# Tuning a minibinder against a MerR-family regulator

The target is a MerR-family DNA-binding transcriptional regulator from Pseudonocardiaceae, and the chain used here may represent just one domain.

Target sequence: MAENDLMPIGRVAQWFGMRVPALRFYEEQGLLTTRRRNGRRHFDRNDLLRLALVRTYVEGGMLSLDEVKELVATEPTTDARLLAERHVSVLREHASSAAAALRLLRHHIDHDLPDQLSCPRCAEELRDRLARFTRRRGHE

Starting minibinder, 77 residues: MSEEVKRVLKLLELQDSAGLFEAYDYMIKKYGPGSPETTKARDLAMKMRYANKENDEEAYQEAFKELKEVLEKADEE

In silico complex, binder last:
Amino acid sequence: MAENDLMPIGRVAQWFGMRVPALRFYEEQGLLTTRRRNGRRHFDRNDLLRLALVRTYVEGGMLSLDEVKELVATEPTTDARLLAERHVSVLREHASSAAAALRLLRHHIDHDLPDQLSCPRCAEELRDRLARFTRRRGHE
Amino acid sequence: MSEEVKRVLKLLELQDSAGLFEAYDYMIKKYGPGSPETTKARDLAMKMRYANKENDEEAYQEAFKELKEVLEKADEE
């Protein structure tokens, strides 16, 4: 691959499902970097990898842009490390809940039942989920 | 208007998915999860997400108008 493959911002917007003004806003916020060619914004491979990292955190990480900016900063900080450590637990719980919801939705699609609580496998999974909700709230 | 709400509104205007999360997160911080206000914001954000997937600009703008009002009211309180 050529070292000087640069992608113009319009194509980057298409590939990431973003609007060009949004990419400019991300740059203004310090979330991504660009190169200039003939006065126009372009992305090299490292710029694209940085944007991919940022979008992964934004779309899947349940993180604000300020939190994402702290995590992707070039200089390591104690605050960023602590944020990441706390947030792994949050994401692990979310992923578990999302996987459970996906299984229940798949079951709904695969069966024409009027009430999922009538399904023994769904009820068993929901009992496990109920126990987790009770422990998390700490009021029972 | 606070700078936090201004940024959320800018992201929603740009139709960026980060705005949907930040709007919901703002409402959770303000009113708690499960409040009527937070639930309304979540439902509007979901409508906007679906409108984007369907390229339904009118549905997006209609829900955005409502969500903007919710956020502006929350910012005043």

The target's site spans helices and loops. It includes a helical patch around the aromatic F25 and Y26, a stretch carrying R55, V58 and E59, and a loop from M62 to S64 that leads into L65.

All structures and binding outcomes here come from computation, and none was measured experimentally. Each round mutated the working design, meaning the best binder so far. Mutations always refer to the binder, and target residues are labelled as such.

## Round 1: D16V + F21H

D16V + F21H was expected to reduce affinity. D16, in the loop between the binder's first two helices, had made a hydrogen bond to target Y26 and a salt bridge to target R55, neither of which a valine side chain can form. F21, on helix 2, had rested against target M62 and L63. The variant could not be placed reliably, so its contacts were unknown.

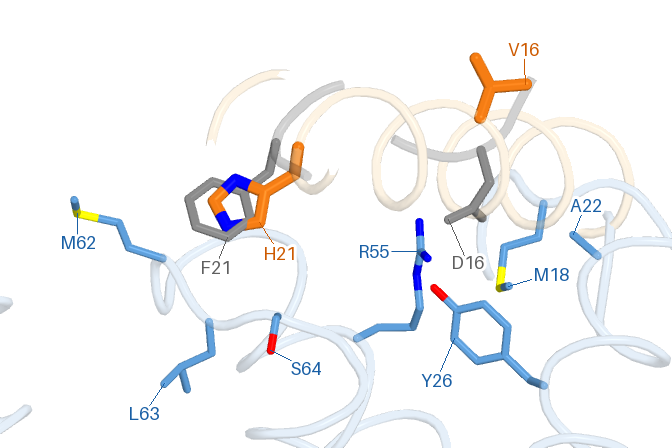
D16V + F21H overlaid on the earlier pose, with old side chains gray, new ones orange, and target residues including Y26, R55, M62 and L63 blue. The close-ups each come from a single predicted structure, whose polar contacts are dashed; the discussion ignores those that don't recur across predictions.

## Round 2: L14V + F21I

Predicted binding was weaker with L14V + F21I. L14, on helix 1, had covered target P21, A22 and F25. No dependable pose emerged, but both replacements are smaller and still hydrophobic, suggesting that reach or shape mattered.

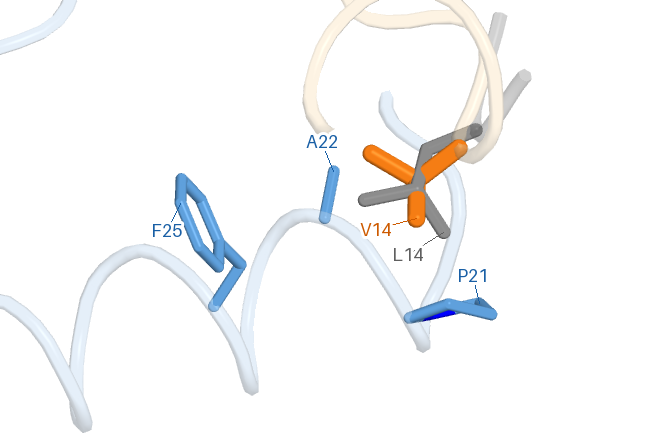
L14V beside target P21, A22 and F25.

## Round 3: L14T + E22A

L14T + E22A weakened predicted binding. Threonine shortened the hydrophobic side chain at position 14 and added a hydroxyl. Alanine removed a helix 2 glutamate that had touched target S64 and hydrogen-bonded to the backbone of target L65. With the new arrangement uncertain, either loss could have been responsible.

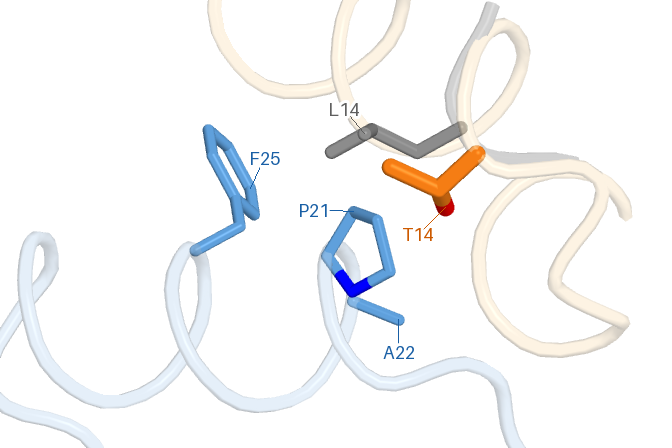
L14T near target P21, A22 and F25.

## Round 4: K10R + F21P

For K10R + F21P, expected affinity fell. Arginine kept the charge of K10, which had lain against target F25 from helix 1. Proline removed an aromatic ring and may have distorted helix 2, although there was no trustworthy model of the complex to confirm this.

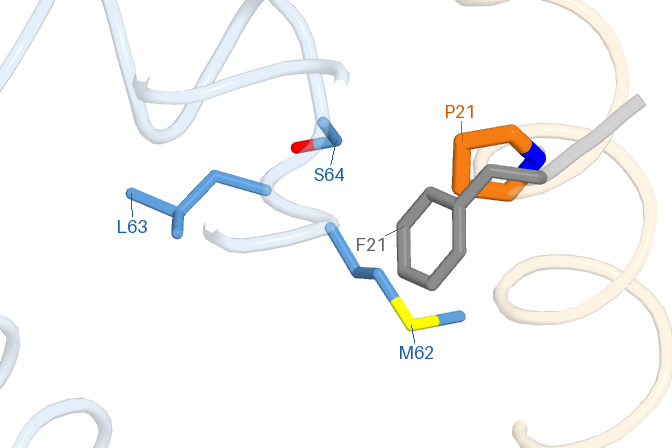
F21P beside target M62, L63 and S64.

## Round 5: D16I + E22N

The D16I + E22N variant was predicted to bind more weakly, and its placement was unresolved. Both mutations removed carboxylates, which had suited target Y26 and R55 at one position and the target L65 backbone at the other. Losing those polar interactions is a plausible explanation.

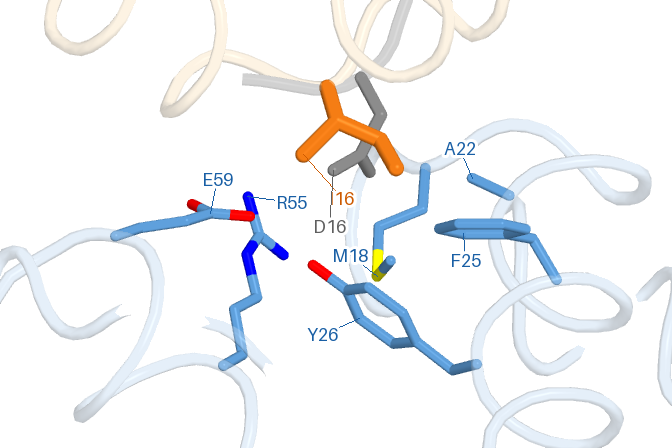
D16I among target A22, F25, Y26 and R55.

## Round 6: R7V + D16N

R7V + D16N lowered predicted affinity. R7, on helix 1, had formed a salt bridge with target D66. Asparagine resembles aspartate but is neutral, so the charge facing target R55 disappeared too. No reliable pose was available to show which loss mattered.

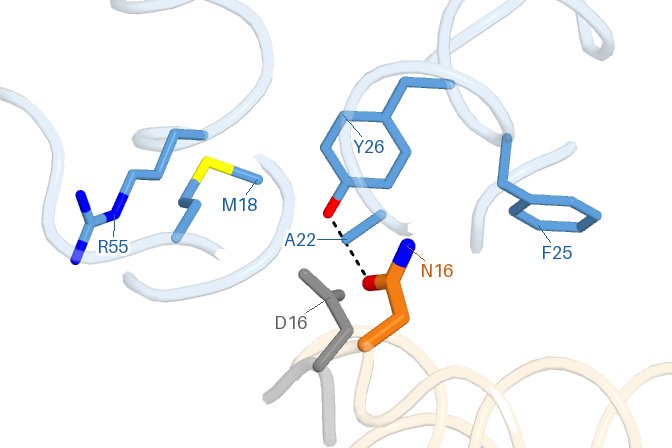
D16N with target A22, Y26 and R55.

## Round 7: R7Y + A18M

With R7Y + A18M, modelled binding was weaker. The small A18, on helix 2, had sat against target L65. Methionine may have crowded that space, while tyrosine gave up the charge opposite target D66, but the bound geometry remained uncertain.

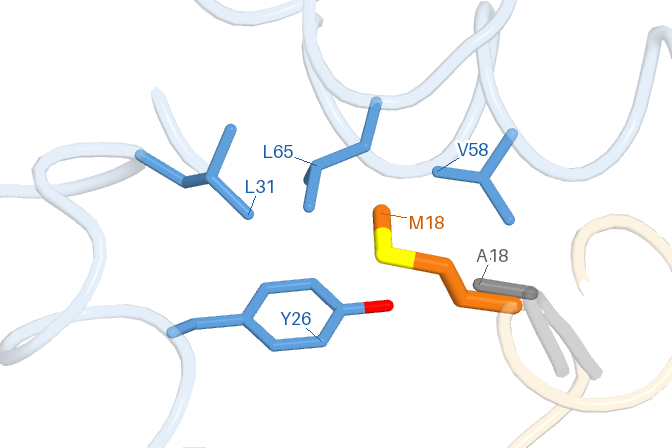
A18M amid target Y26, L31, V58 and L65.

## Round 8: R7E + A18L

R7E + A18L was expected to reduce affinity, and it yielded no convincing complex. Glutamate could have repelled target D66, which arginine had attracted. Leucine again added bulk where alanine had fitted beside target L65.

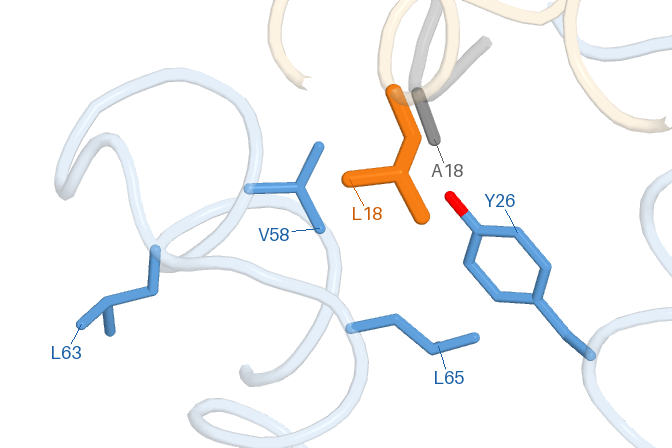
A18L near target Y26, V58, L63 and L65.

## Round 9: L11A + E57R

Predicted binding weakened with L11A + E57R. L11, on helix 1, had contacted target F25 and L65, whereas E57, on helix 4, only grazed target R19. Lost hydrophobic contact seems the likelier cause, though the variant's pose was unclear. The starting sequence remained the working design.

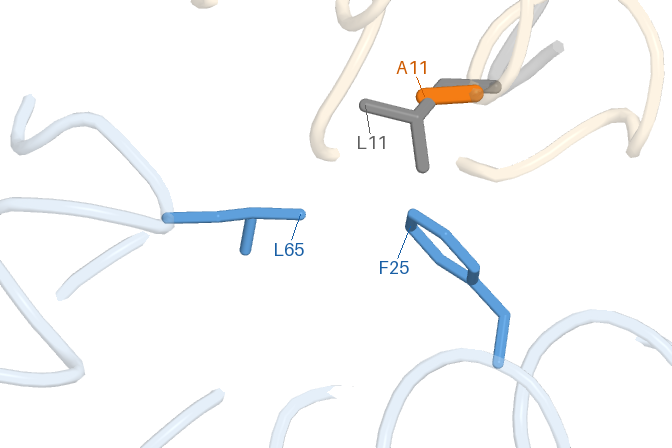
L11A beside target F25 and L65.

## Round 10: L11F + E22F

L11F + E22F was expected to enhance affinity greatly, and the variant became the working design. F11 kept leucine's contacts with target F25 and L65 and also reached target Y26. F22 gave up glutamate's backbone hydrogen bond but lay against target V58, S64 and L65. The rings probably covered this largely hydrophobic surface more fully, though neither was tested alone.

Neighbouring contacts shifted too. F21 moved from target M62 and L63 to target V58 and E59, while R7 gained contact with target L65 and A18 lost it.

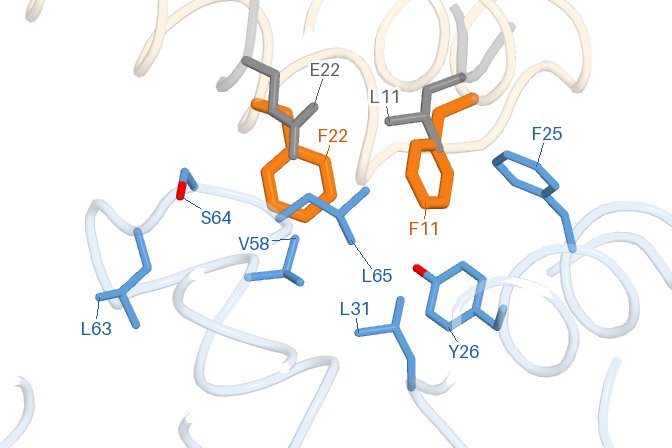
L11F + E22F with target F25, Y26, V58, S64 and L65.

## Round 11: R7E + F22L

R7E + F22L made predicted binding much weaker. R7 had touched target L65 and paired with target D66, while also lying near the positive target K69. The charge reversal and the loss of the F22 ring could both have contributed, but the variant had no dependable placement.

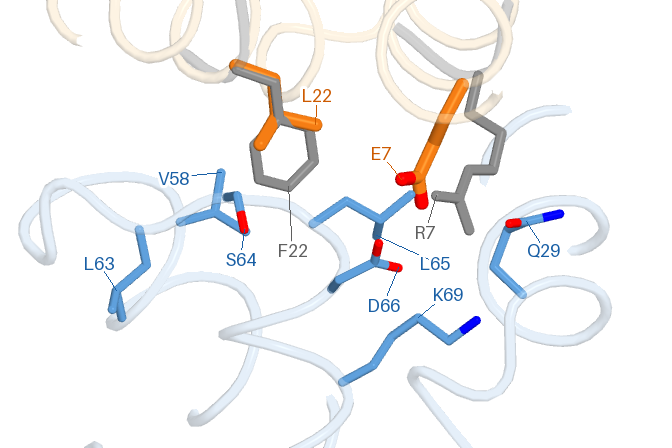
R7E + F22L overlaid on the earlier pose, near target V58, L65, D66 and K69.

## Round 12: K10L + S17P

Expected affinity dropped sharply with K10L + S17P. K10 had contacted target F25, and S17, at the start of helix 2, had hydrogen-bonded to target R55. Proline lacks the hydroxyl and constrains the backbone beside binder D16. That could have disturbed the loop, although the resulting contacts could not be established.

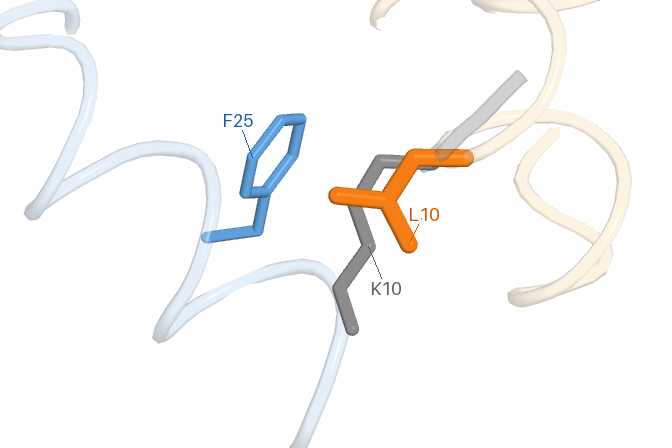
K10L next to target F25.

## Round 13: F22Q + D25E

F22Q + D25E gave weaker predicted binding. Q22 still touched target S64 and L65 and added hydrogen bonds to the backbone of target L63 and L65, but it lost target V58. On the same helix, E25 met target M62, which aspartate had only brushed. These gains apparently did not compensate for the missing ring.

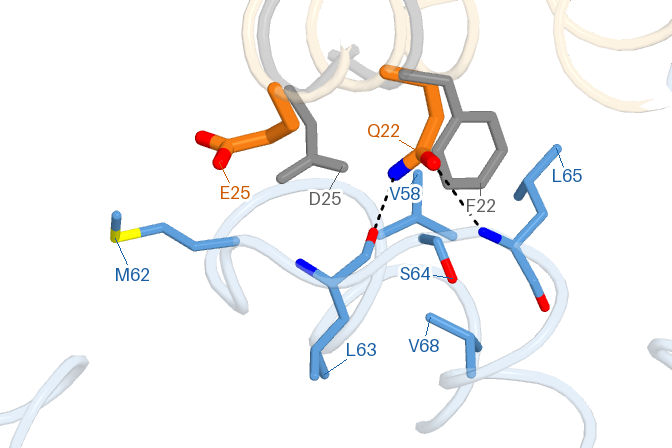
F22Q + D25E alongside target V58, M62, L63, S64 and L65.

## Round 14: K10S + F22L

K10S + F22L was expected to reduce affinity substantially. S10 retained contact with target F25, whereas L22 held only target V58, losing target S64 and L65. This suggests that leucine could not span the surface covered by phenylalanine, although the shorter side chain at position 10 may have contributed.

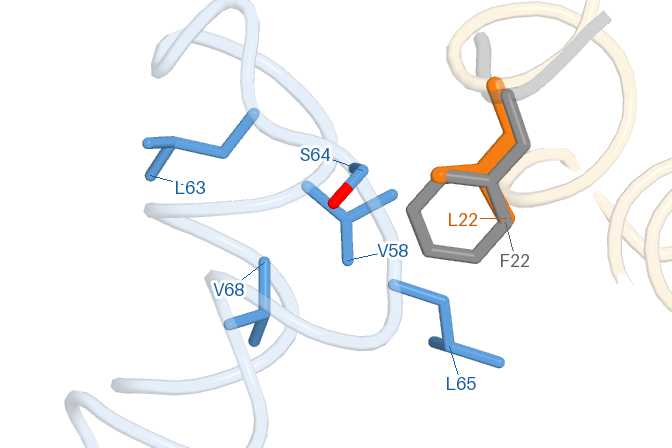
F22L among target V58, S64, L65 and V68.

## Round 15: R7N + S17V

Predicted binding was stronger with R7N + S17V, and both mutations were carried forward. N7 stayed against target L65, shedding both the salt bridge to target D66 and the like-charge encounter with target K69. V17 exchanged a hydrogen bond to target R55 for contact with target E59, and F22 now reached target V68. Reduced repulsion or better packing may have outweighed the lost polar bonds.

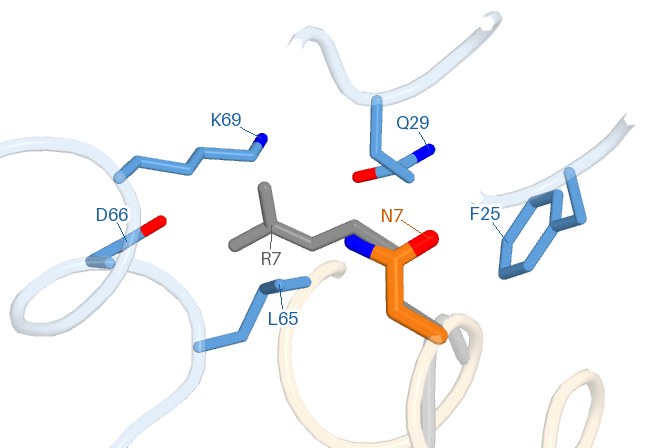
R7N near target L65, D66 and K69.

## Round 16: N7S + A18V

With N7S + A18V, predicted binding was far weaker. S7 only skimmed target L65, while V18 pressed against target Y26 and V58, which alanine had scarcely reached. Meanwhile, D16 lost its salt bridge to target R55 and F22 lost target V68. Valine may have wedged the surfaces apart, but its effect cannot be separated from serine's.

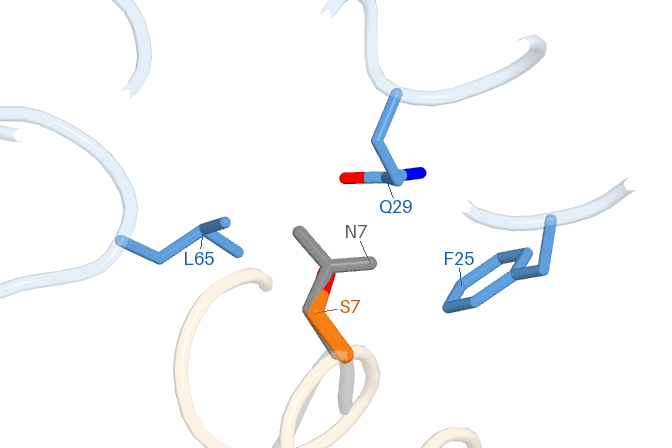
N7S beside target F25, Q29 and L65.

## Round 17: V8I + D25N

V8I + D25N was expected to enhance affinity, and both mutations joined the working design. D25 had placed a negative charge near target E67. Neutral N25 removed that pairing, touched target M62 and hydrogen-bonded to the backbone of target L63, plausibly helping. Position 8, on helix 1, had no persistent target contact before or after, so contacts do not explain any contribution it made.

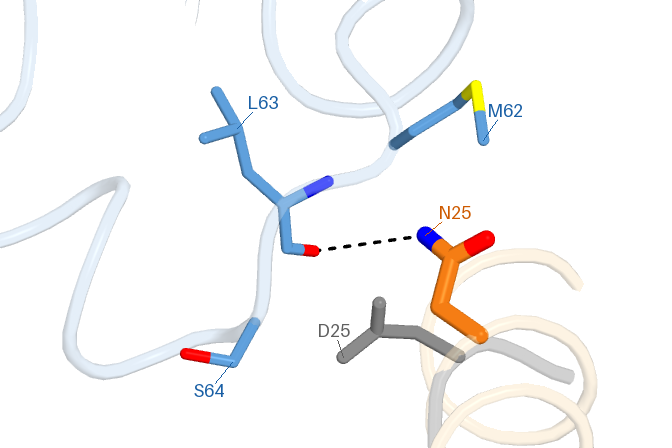
D25N with target M62, L63 and S64.

## The resulting design

The best design carried R7N + V8I + L11F + S17V + E22F + D25N. Its predicted binding was far stronger than the starting design's, and its interface was modelled with confidence.

Final sequence: MSEEVKNILKFLELQDVAGLFFAYNYMIKKYGPGSPETTKARDLAMKMRYANKENDEEAYQEAFKELKEVLEKADEE

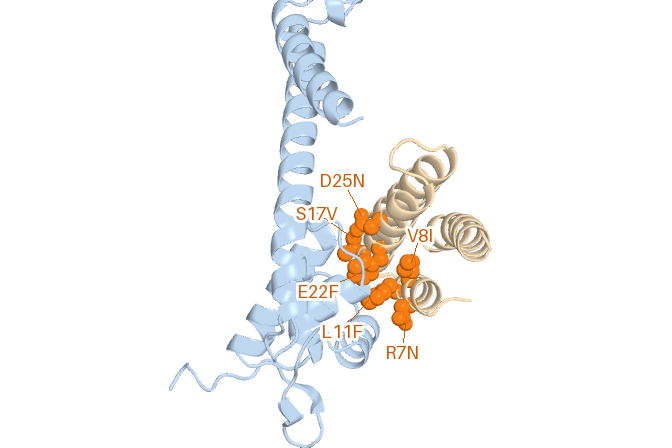
The whole final complex, with the target pale blue, the binder pale orange and side chains changed from the start as orange spheres.

## What this target wants from a binder

The predictions favor a hydrophobic centre built around aromatic side chains. Binder F11 met target F25, Y26 and L65, while F22 spanned target V58, L63, S64, L65 and V68. Flanking them, L14 covered target P21, A22 and F25, K10 also touched target F25, and F21 lay against target V58 and E59.

Around that centre, they favor aspartate at binder position 16, opposite target Y26 and R55, and a small residue at 18. Neutral asparagines suited positions 7 and 25, where the original residues had like-charged target neighbours. Valine at 17 and isoleucine at 8 were retained, though neither had a clear contact in the final interface.

The predictions argue against shrinking binder positions 11, 14, 21 or 22, neutralizing 16, enlarging 18, making 7 acidic, or putting proline in helix 2. Because mutations always came in pairs, each of these single-position preferences remains an inference.